# Modelled replacements in a nanobody against a bacterial NUDIX hydrolase

Target, a bacterial NUDIX hydrolase: MQPYQESLFPVSIKGIVQISDKILLLKNEREEWELPGGKLEKGETPEECLIREMYEETQIASSVQGIIDAWLYRIGAKEILIVTYLMKVEPASSQTIKVSHEHKEIGMFSLNEIAELNMPMGYKTSIGRAVGRVINPV

Starting nanobody, numbered sequentially like the target: EVQLQASGGGLVQPGGSLRLSCAASGITVSKAVMSWYRQAPGKQREVVATIFGLGKTKYQDSVEGRFTISRDMAKNTVYLQMNSLKPEDTAVYFCNAITPTVISLNYWGQGTQVTVSS

A model of the two together, with the target as the first chain:
């Protein structure tokens, strides 16, 4: 009799927001840049999760414009499924972008700047797919 | 066809209260991200309050504790209860619905004017 064990993966829903040819990124506790988004909560759809997480992290109202990709992010002993969406900023006049309690710094970067950022290649690949360009790290 | 009918605006004195209503048709309010926005003269439109499909709510800092977003499933209607109104709350208020689908659809209601002045 062989025991059966399920393989379970955390799921993180990430969004690509482009404003004036720049991409919105957050800096995490590991001093790496990442796409906005977060952990899928029970009972949410991935799309609702992303709209909520964008609001919570940046105070930006947004809507989903399509799926870009999915990839497995390995960090230490963890394996996390990343699902990436293209997002559209909804009208958000005079808003000051706010960093969530999770200690994230906010930045807006051109594609050339993104190539040089301390950021996992998977995010750079997703951004390239969203804008139709290959992003080569220097 | 989706329609959002906003109502309940008016003239009120500082410290007063109003309740805005947004009657929806063509969507179910519990299956959309429902928001109230406002636009003051000479300013850009800003989100004031949001209620998500599972009932979680979020508020702009300047209105938290004074405004409450809610919904009535039987009437398919979203409300904004506005208490302790201040002159800076004067704006046109808009109801908004975003479908949380792979390609979101974004719907706007007509504005309703709220004026807070003595």
């Amino acid at each position: 009799m062989q025991p059966y064990q399920e393989s379970l993966f955390p799921v993180s829903i990430k969004g690509i927001v482009q404003i004036s040819d720049k991409i919105l990124l957050l800096k995490n506790e590991r001093e790496e840049w990442e796409l906005p988004g977060g952990k899928l909560e029970k009972g949410e759809t991935p799309e609702e999760c992303l709209i909520r997480e964008m609001y919570e992290e940046t105070q930006i109202a947004s809507s989903v414009q399509g799926i870009i990709d999915a990839w497995l992010y390995r960090i230490g002993a963890k394996e996390i499924l990343i699902v990436t969406y293209l997002m559209k900023v909804e009208p958000a006049s005079s808003q000051t972008i706010k960093v969530s309690h999770e200690h994230k710094e906010i930045g807006m970067f051109s594609l050339n700047e993104i190539a040089e950022l301390n950021m996992p290649m998977g995010y750079k690949t997703s951004i390239g797919r969203a804008v139709g360009r290959v992003i080569n790290p220097v | 066809e989706v329609q959002l009918q906003a109502s309940g605006g008016g003239l009120v004195q500082p410290g007063g209260s109003l309740r805005l209503s947004c009657a929806a048709s063509g969507i179910t309010v519990s299956k959309a991200v429902m928001s109230w926005y406002r636009q003051a003269p000479g300013k850009q439109r800003e989100v004031v309050a949001t209620i998500f499909g599972l009932g979680k709510t979020k508020y702009q800092d300047s209105v938290e504790g004074r405004f409450t977003i809610s919904r009535d499933m039987a009437k398919n209607t979203v409300y904004l209860q506005m208490n302790s109104l201040k002159p800076e709350d004067t704006a046109v208020y808009f109801c908004n619905a975003i479908t949380p689908t792979v390609i979101s659809l974004n719907y706007w209601g007509q504005g309703t004017q709220v004026t807070v002045s003595s």

All structures and binding outcomes described here were predicted by computation, and none was measured.

## Phe52Tyr/Lys58Thr

Phe52Tyr/Lys58Thr scored far above the starting design and became the incumbent. In CDR2, Tyr52 kept the phenylalanine's contacts with the target's helical Glu48, Ile51 and Arg52, adding a hydroxyl that may suit those charged neighbours. Thr58 still lay against target Tyr55 but gave up the lysine's salt bridge to Glu56. That bridge was evidently dispensable, although the contacts did not explain the gain.

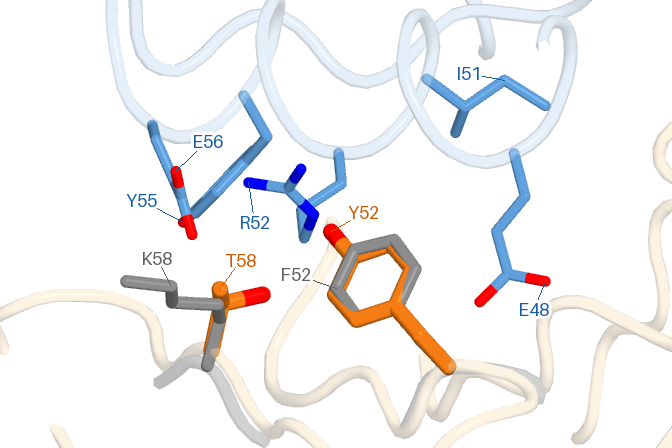
Phe52Tyr/Lys58Thr, with old side chains in gray, new ones in orange, and target Glu48, Ile51, Arg52, Tyr55 and Glu56 in blue. These views use one predicted model apiece and draw its polar contacts as dashes; the discussion ignores those that don't recur across predictions.

## Lys56Arg/Thr58Val/Thr101Ala

Predicted affinity decreased sharply with Lys56Arg/Thr58Val/Thr101Ala, which could not be placed reliably on the target. The binder's Lys56 had formed a salt bridge with target Glu56 while resting against the like-charged Arg52, a spot where bulkier arginine may fit poorly. The mutant also removed hydroxyls at position 58, beside target Tyr55, and at the peripheral CDR3 position 101.

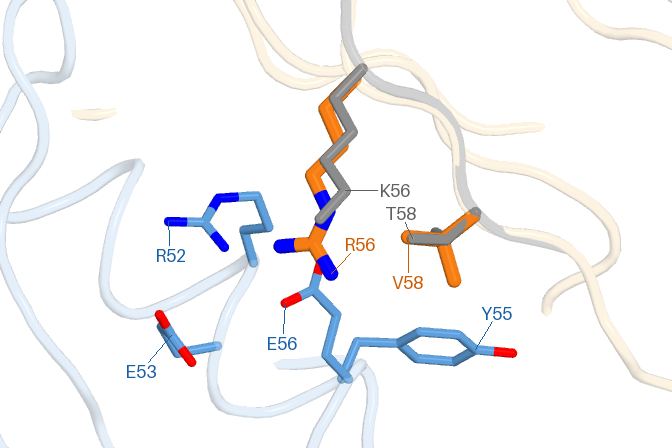
Lys56Arg/Thr58Val overlaid on the earlier pose, near target Arg52, Glu53, Tyr55 and Glu56.

## Leu54Ser/Ile98His

Leu54Ser/Ile98His fell far below the incumbent, with no dependable binding mode. In CDR2, Leu54 had covered the target's loop residues Gly43 and Glu44, while Ile98 in CDR3 had met Ser63 on a target strand. Serine may have offered too little surface, or the histidine ring may have been the wrong shape.

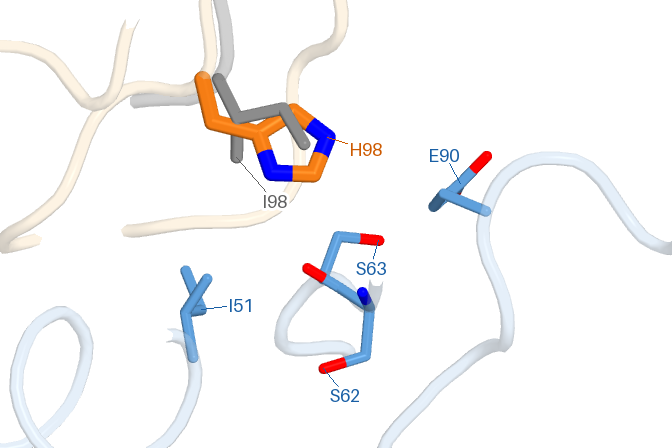
Ile98His overlaid on the earlier pose, near target Ile51, Ser62, Ser63 and Glu90.

## Lys56His/Thr58Ile

Lys56His/Thr58Ile brought a large decrease in predicted affinity and left the complex uncertain. Histidine is shorter than lysine and mostly neutral, so it probably could not maintain the salt bridge to target Glu56. Isoleucine also put a larger, nonpolar group beside target Tyr55.

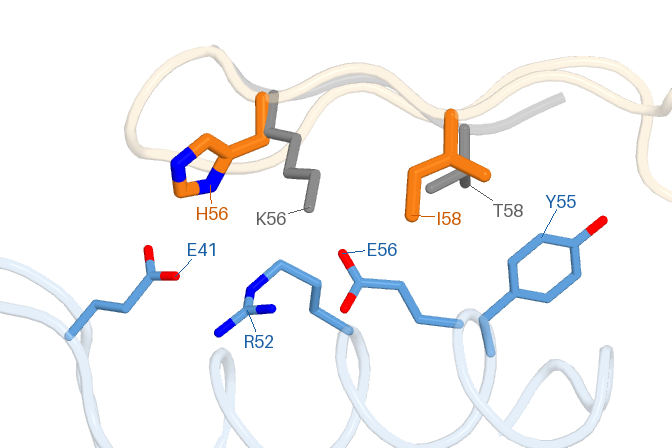
Lys56His/Thr58Ile with target Glu41, Arg52, Tyr55 and Glu56.

## Gly53Arg/Tyr59Leu/Val102Gly

With Gly53Arg/Tyr59Leu/Val102Gly, predicted affinity increased, and all these replacements were carried forward. Arg53 in CDR2 retained the glycine's backbone hydrogen bond to target Glu48. Its long, positive side chain also lay along that glutamate, formed a salt bridge with it and hydrogen-bonded to the Gly43 backbone. Position 59 only grazed target Tyr55, before and after.

In CDR3, Val102 had paired backbone to backbone with target Gly66 and touched Ile67, whereas Gly102 bonded through its backbone to Glu47. Elsewhere, the binder's Pro100 and Asp61 gained hydrogen bonds to target Thr45 and Gln59, respectively. Its Val33 and Tyr52 drew away from Ile51, and Leu54 from Glu44, so some packing was exchanged for polar contacts.

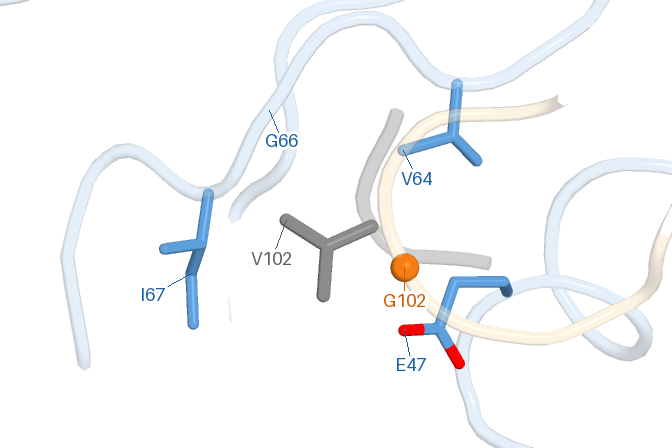
Val102Gly with target Glu47, Val64, Gly66 and Ile67.

## Arg53His/Thr58Met

Arg53His/Thr58Met scored far below the new incumbent and had no credible docked position. Histidine lacks the reach and steady charge with which Arg53 had engaged target Gly43 and Glu48, a likely cost. Methionine, longer and less polar than threonine, may also have disturbed the contact with target Tyr55.

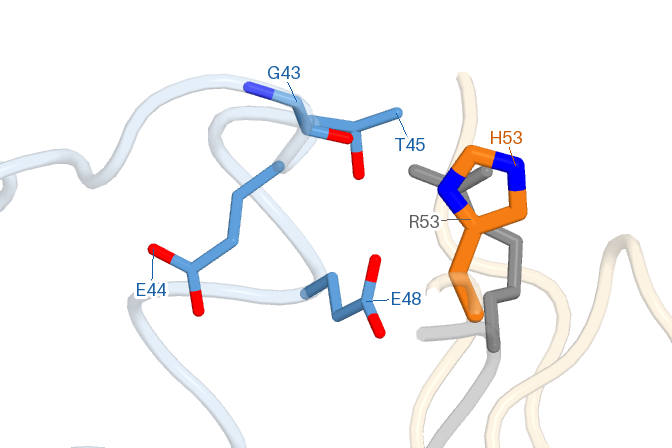
Arg53His with target Gly43, Glu44, Thr45 and Glu48.

## Arg53Pro/Pro100Val

Predicted affinity dropped steeply for Arg53Pro/Pro100Val, whose placement was unreliable. Proline has neither a charge nor a backbone NH, making it a poor substitute for the arginine at target Glu48. Valine at 100 may have loosened CDR3 where the proline's backbone had bonded to target Thr45.

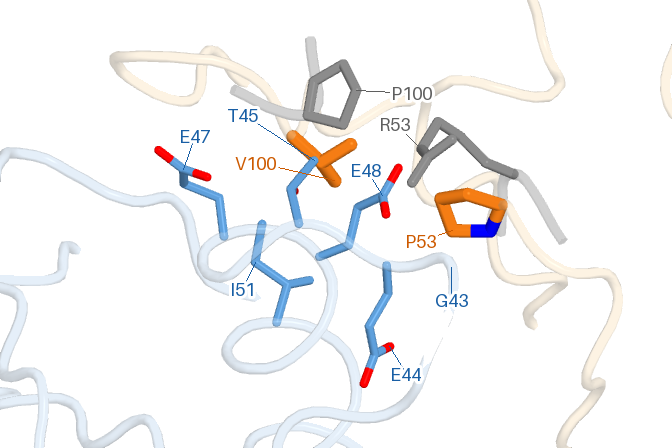
Arg53Pro/Pro100Val with target Gly43, Glu44, Thr45, Glu47, Glu48 and Ile51.

## Tyr52Phe/Gly102Val

Tyr52Phe/Gly102Val, which restored starting residues, scored far below the incumbent. Phe52 regained contact with target Ile51, and Val102 returned to Gly66 at the expense of the Glu47 bond. The binder also lost Pro100's bond to Thr45, Arg53's packing against Glu48 and framework Val47's contact with Ala61. The recovered contacts apparently counted for less than those surrendered.

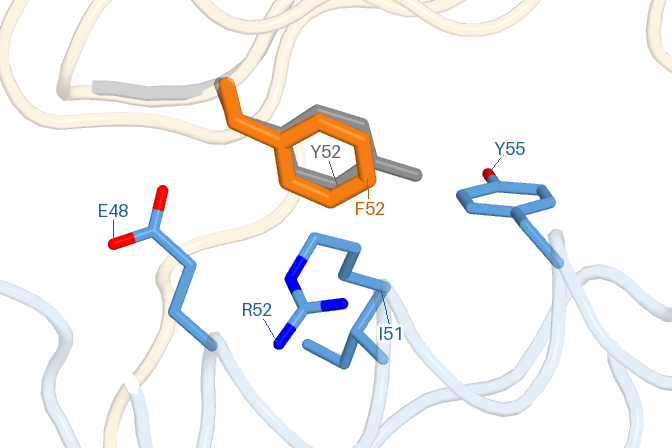
Tyr52Phe with target Glu48, Ile51, Arg52 and Tyr55.

## Thr58Asn/Ile98Thr

Thr58Asn/Ile98Thr scored above the incumbent and replaced it. Asn58 stayed against target Tyr55, keeping that position compact and polar. The binder's Ile98 had by then only skimmed target Ile51, Ser62, Ser63 and Glu90, and the smaller Thr98 skimmed Ile51 alone. Asn106 in CDR3 lost its hydrogen bond to target Glu90. These contacts did not account for the gain, though shedding poorly buried hydrophobic surface may have helped.

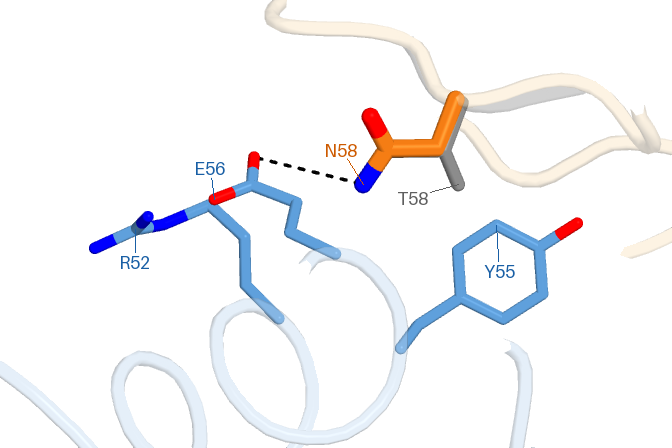
Thr58Asn with target Arg52, Tyr55 and Glu56.

## Tyr52Arg/Arg53Trp

A large decrease in predicted affinity followed Tyr52Arg/Arg53Trp, and no convincing complex emerged. This mutant reversed the order of aromatic and positive side chains in CDR2. That would put a positive charge where the tyrosine ring had met target Arg52, and leave a neutral tryptophan unable to form the salt bridge to Glu48.

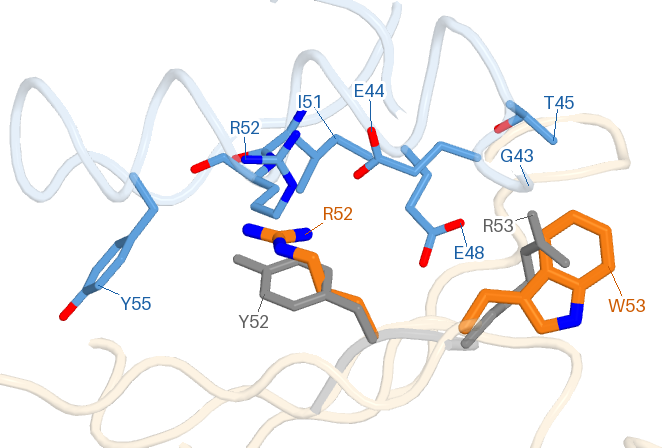
Tyr52Arg/Arg53Trp overlaid on the earlier pose, near target Gly43, Glu44, Thr45, Glu48, Ile51, Arg52 and Tyr55.

## Leu54Arg/Asn106Gly

Leu54Arg/Asn106Gly scored far below the incumbent, its orientation unresolved. Leu54 had rested on target Gly43, where the exposed backbone may suit a nonpolar cover better than a long, charged chain. Asn106 had only brushed target Ser63 and Glu90, but glycine there could have made CDR3 more mobile.

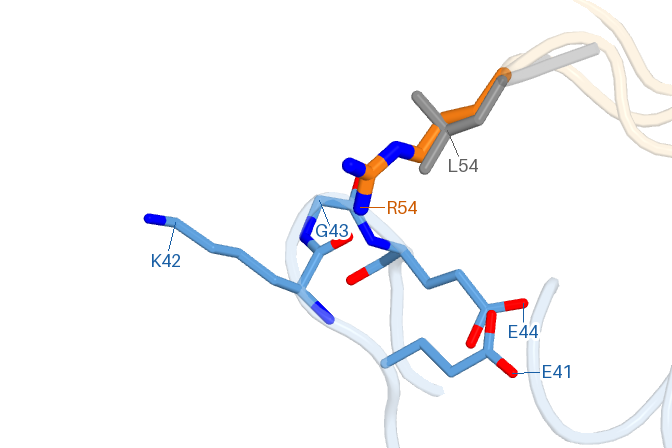
Leu54Arg overlaid on the earlier pose, near target Glu41, Lys42, Gly43 and Glu44.

## Leu54Arg/Asn106His

For Leu54Arg/Asn106His, too, predicted affinity fell heavily and the binding mode was doubtful. Getting the same result with either glycine or histidine at the marginal position 106 cast suspicion on the shared Arg54. Nearby target glutamates were apparently not enough to make a positive charge useful there.

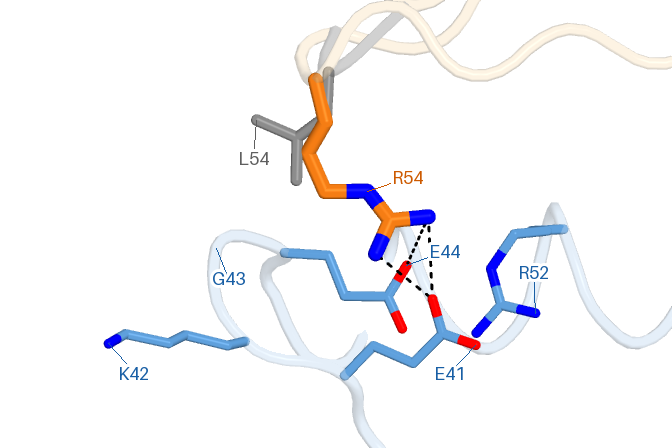
Leu54Arg with target Glu41, Lys42, Gly43, Glu44 and Arg52.

## Arg53Asn/Leu59Phe/Thr101His

Arg53Asn/Leu59Phe/Thr101His landed far below the incumbent and could not be docked with confidence. The binder's Leu59 had lain at the fringe of target Tyr55, and Thr101 at the fringe of Thr45 and Glu47. Rings there might have caused crowding, but the more obvious cost was exchanging Arg53 for a short, neutral residue unable to form the Glu48 salt bridge.

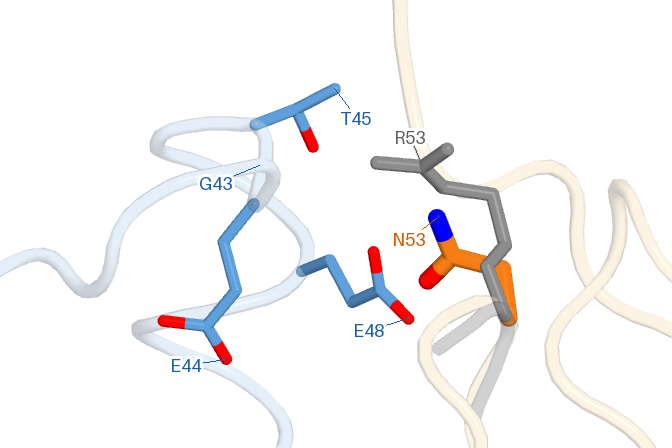
Arg53Asn overlaid on the earlier pose, near target Gly43, Glu44, Thr45 and Glu48.

## Arg53Gly/Gly102Val

Predicted affinity decreased with Arg53Gly/Gly102Val, though less severely than with the other rejected mutants. Gly53 kept only the backbone bond to target Glu48, and Val102 again traded Glu47 for Gly66. The binder's Val33 shifted from Glu48 to Ile51, while Pro100 settled against Glu47 and Glu48 and lost its bond to Thr45. This return toward the starting arrangement suggested that Arg53, Gly102 or both underlay the earlier gain.

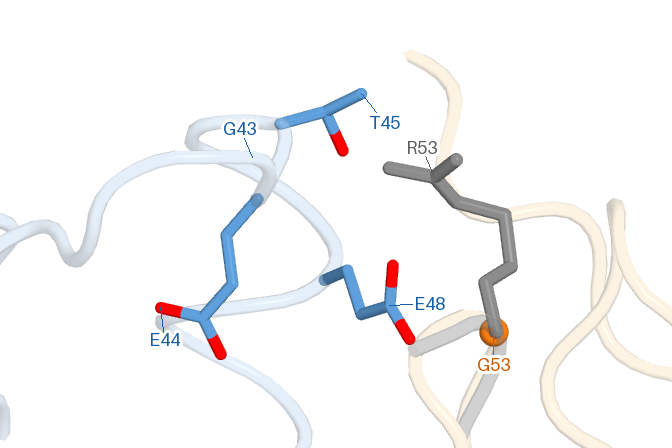
Arg53Gly with target Gly43, Glu44, Thr45 and Glu48.

## Leu54Arg/Asn58Lys

Leu54Arg/Asn58Lys scored far below the incumbent and yielded no trustworthy complex. Besides removing the leucine over target Gly43, it restored the lysine beside Tyr55. Lys58 had reached target Glu56 in the starting design, but here the added charges may have made CDR2 too positive near target Arg52.

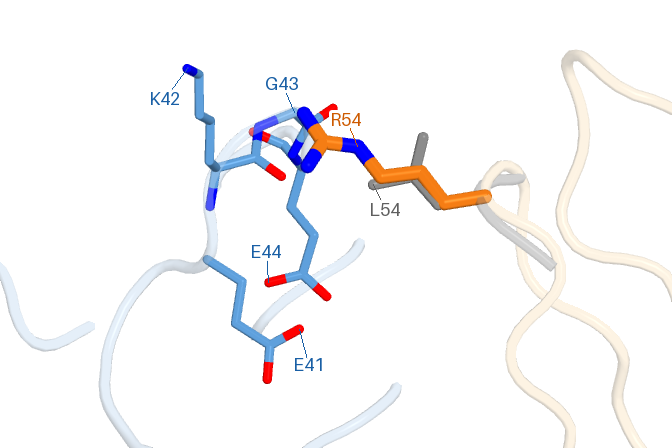
Leu54Arg overlaid on the earlier pose, near target Glu41, Lys42, Gly43 and Glu44.

## Arg53Asn/Ile103Leu/Asn106Tyr

Arg53Asn/Ile103Leu/Asn106Tyr greatly decreased predicted affinity, leaving the pose in doubt. Asparagine again removed the positive charge facing target Glu48. In CDR3, leucine altered the branching of the side chain that had leaned on target Gln65, and tyrosine added bulk near Ser63 and Glu90. Their separate effects could not be distinguished.

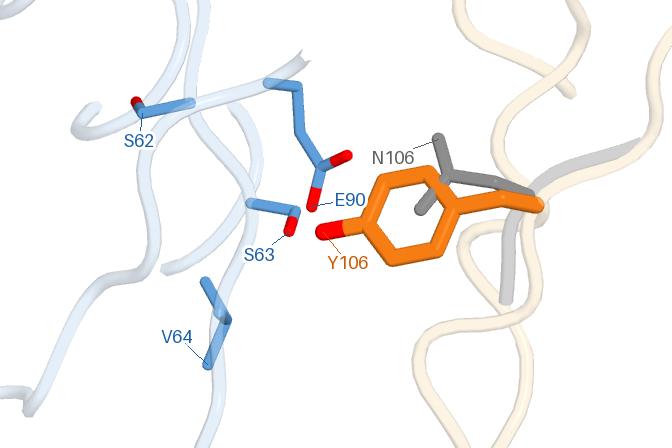
Asn106Tyr overlaid on the earlier pose, near target Ser62, Ser63, Val64 and Glu90.

## Arg53Lys/Ile103Thr/Ser104Asp

Arg53Lys/Ile103Thr/Ser104Asp finished far below the incumbent, without a reliable fit. Lysine kept the charge but may not have reached both target Glu48 and Gly43, and Thr103 offered less nonpolar surface to Gln65. The binder's Ser104 had nestled against target Ser63 and Val64, bonding to the Val64 backbone through both its own backbone and its hydroxyl. Aspartate, normally unable to donate a side-chain hydrogen bond, probably suited that strand poorly.

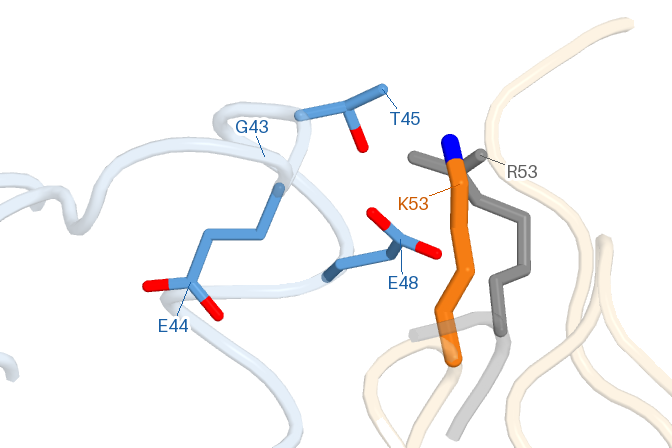
Arg53Lys with target Gly43, Glu44, Thr45 and Glu48.

## Leu54Arg/Thr98Lys

Predicted affinity was much lower for Leu54Arg/Thr98Lys, and its position on the target was uncertain. Lysine introduced length and charge where the binder's Thr98 had just reached the hydrophobic target Ile51. Arg54 again displaced the leucine over target Gly43, which made it the likelier cause, although it was never tested alone.

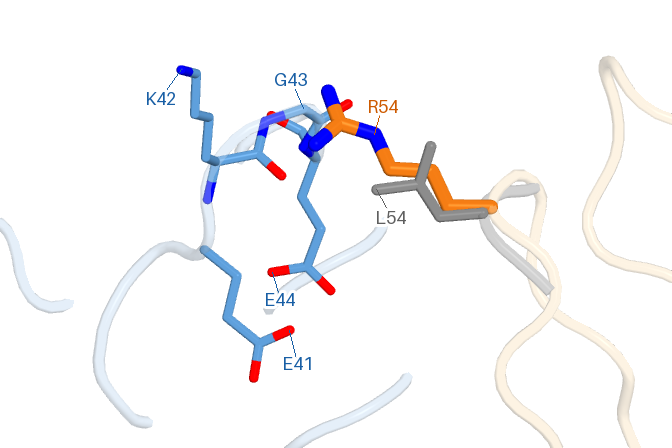
Leu54Arg overlaid on the earlier pose, near target Glu41, Lys42, Gly43 and Glu44.

## Phe52Tyr/Gly53Arg/Lys58Asn/Tyr59Leu/Ile98Thr/Val102Gly

The best design was the incumbent established by Thr58Asn/Ile98Thr. It scored far above the starting nanobody and had a confidently predicted interface.

Final sequence: EVQLQASGGGLVQPGGSLRLSCAASGITVSKAVMSWYRQAPGKQREVVATIYRLGKTNLQDSVEGRFTISRDMAKNTVYLQMNSLKPEDTAVYFCNATTPTGISLNYWGQGTQVTVSS

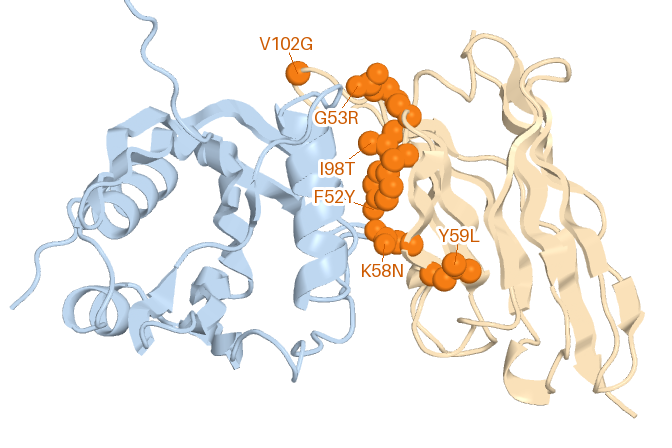
The final complex, with the target in pale blue, the binder in pale orange and side chains that differ from the start as orange spheres.

## What the predictions favored against this target

The predictions favored a CDR2 matched to the target helix running from Glu47 to Glu56. On the binder, that meant tyrosine at 52 against Glu48 and Arg52, arginine at 53 linking Glu48 to the Gly43 backbone, leucine at 54 over Gly43, and lysine at 56 paired with Glu56. Position 58, beside target Tyr55, did best with a compact polar residue, threonine or asparagine.

In CDR3, they favored Pro100 and Gly102, whose backbones bonded to target Thr45 and Glu47, with Ile103 against Gln65 and the small hydroxyl side chain of Ser104 at Val64. The binder's Leu59 and Thr98 made little contact. Val33 in CDR1 supported the contact with target Glu48. From the framework, Tyr37 and Val47 met target Ala61, Arg45 met Pro91, Val47 and Gln60 engaged Tyr55, and Asp61 formed a salt bridge with the target's Lys98.

The predictions disfavored every mutant that removed the binder's Arg53, Leu54 or Lys56, restored Val102, or put a hydrophobic residue at 58. Because replacements always came in combination, these preferences remained inferences. Extra positive charge was not a general route to higher predicted affinity: it accompanied a gain only at position 53, where arginine found both an acidic partner and a backbone hydrogen bond.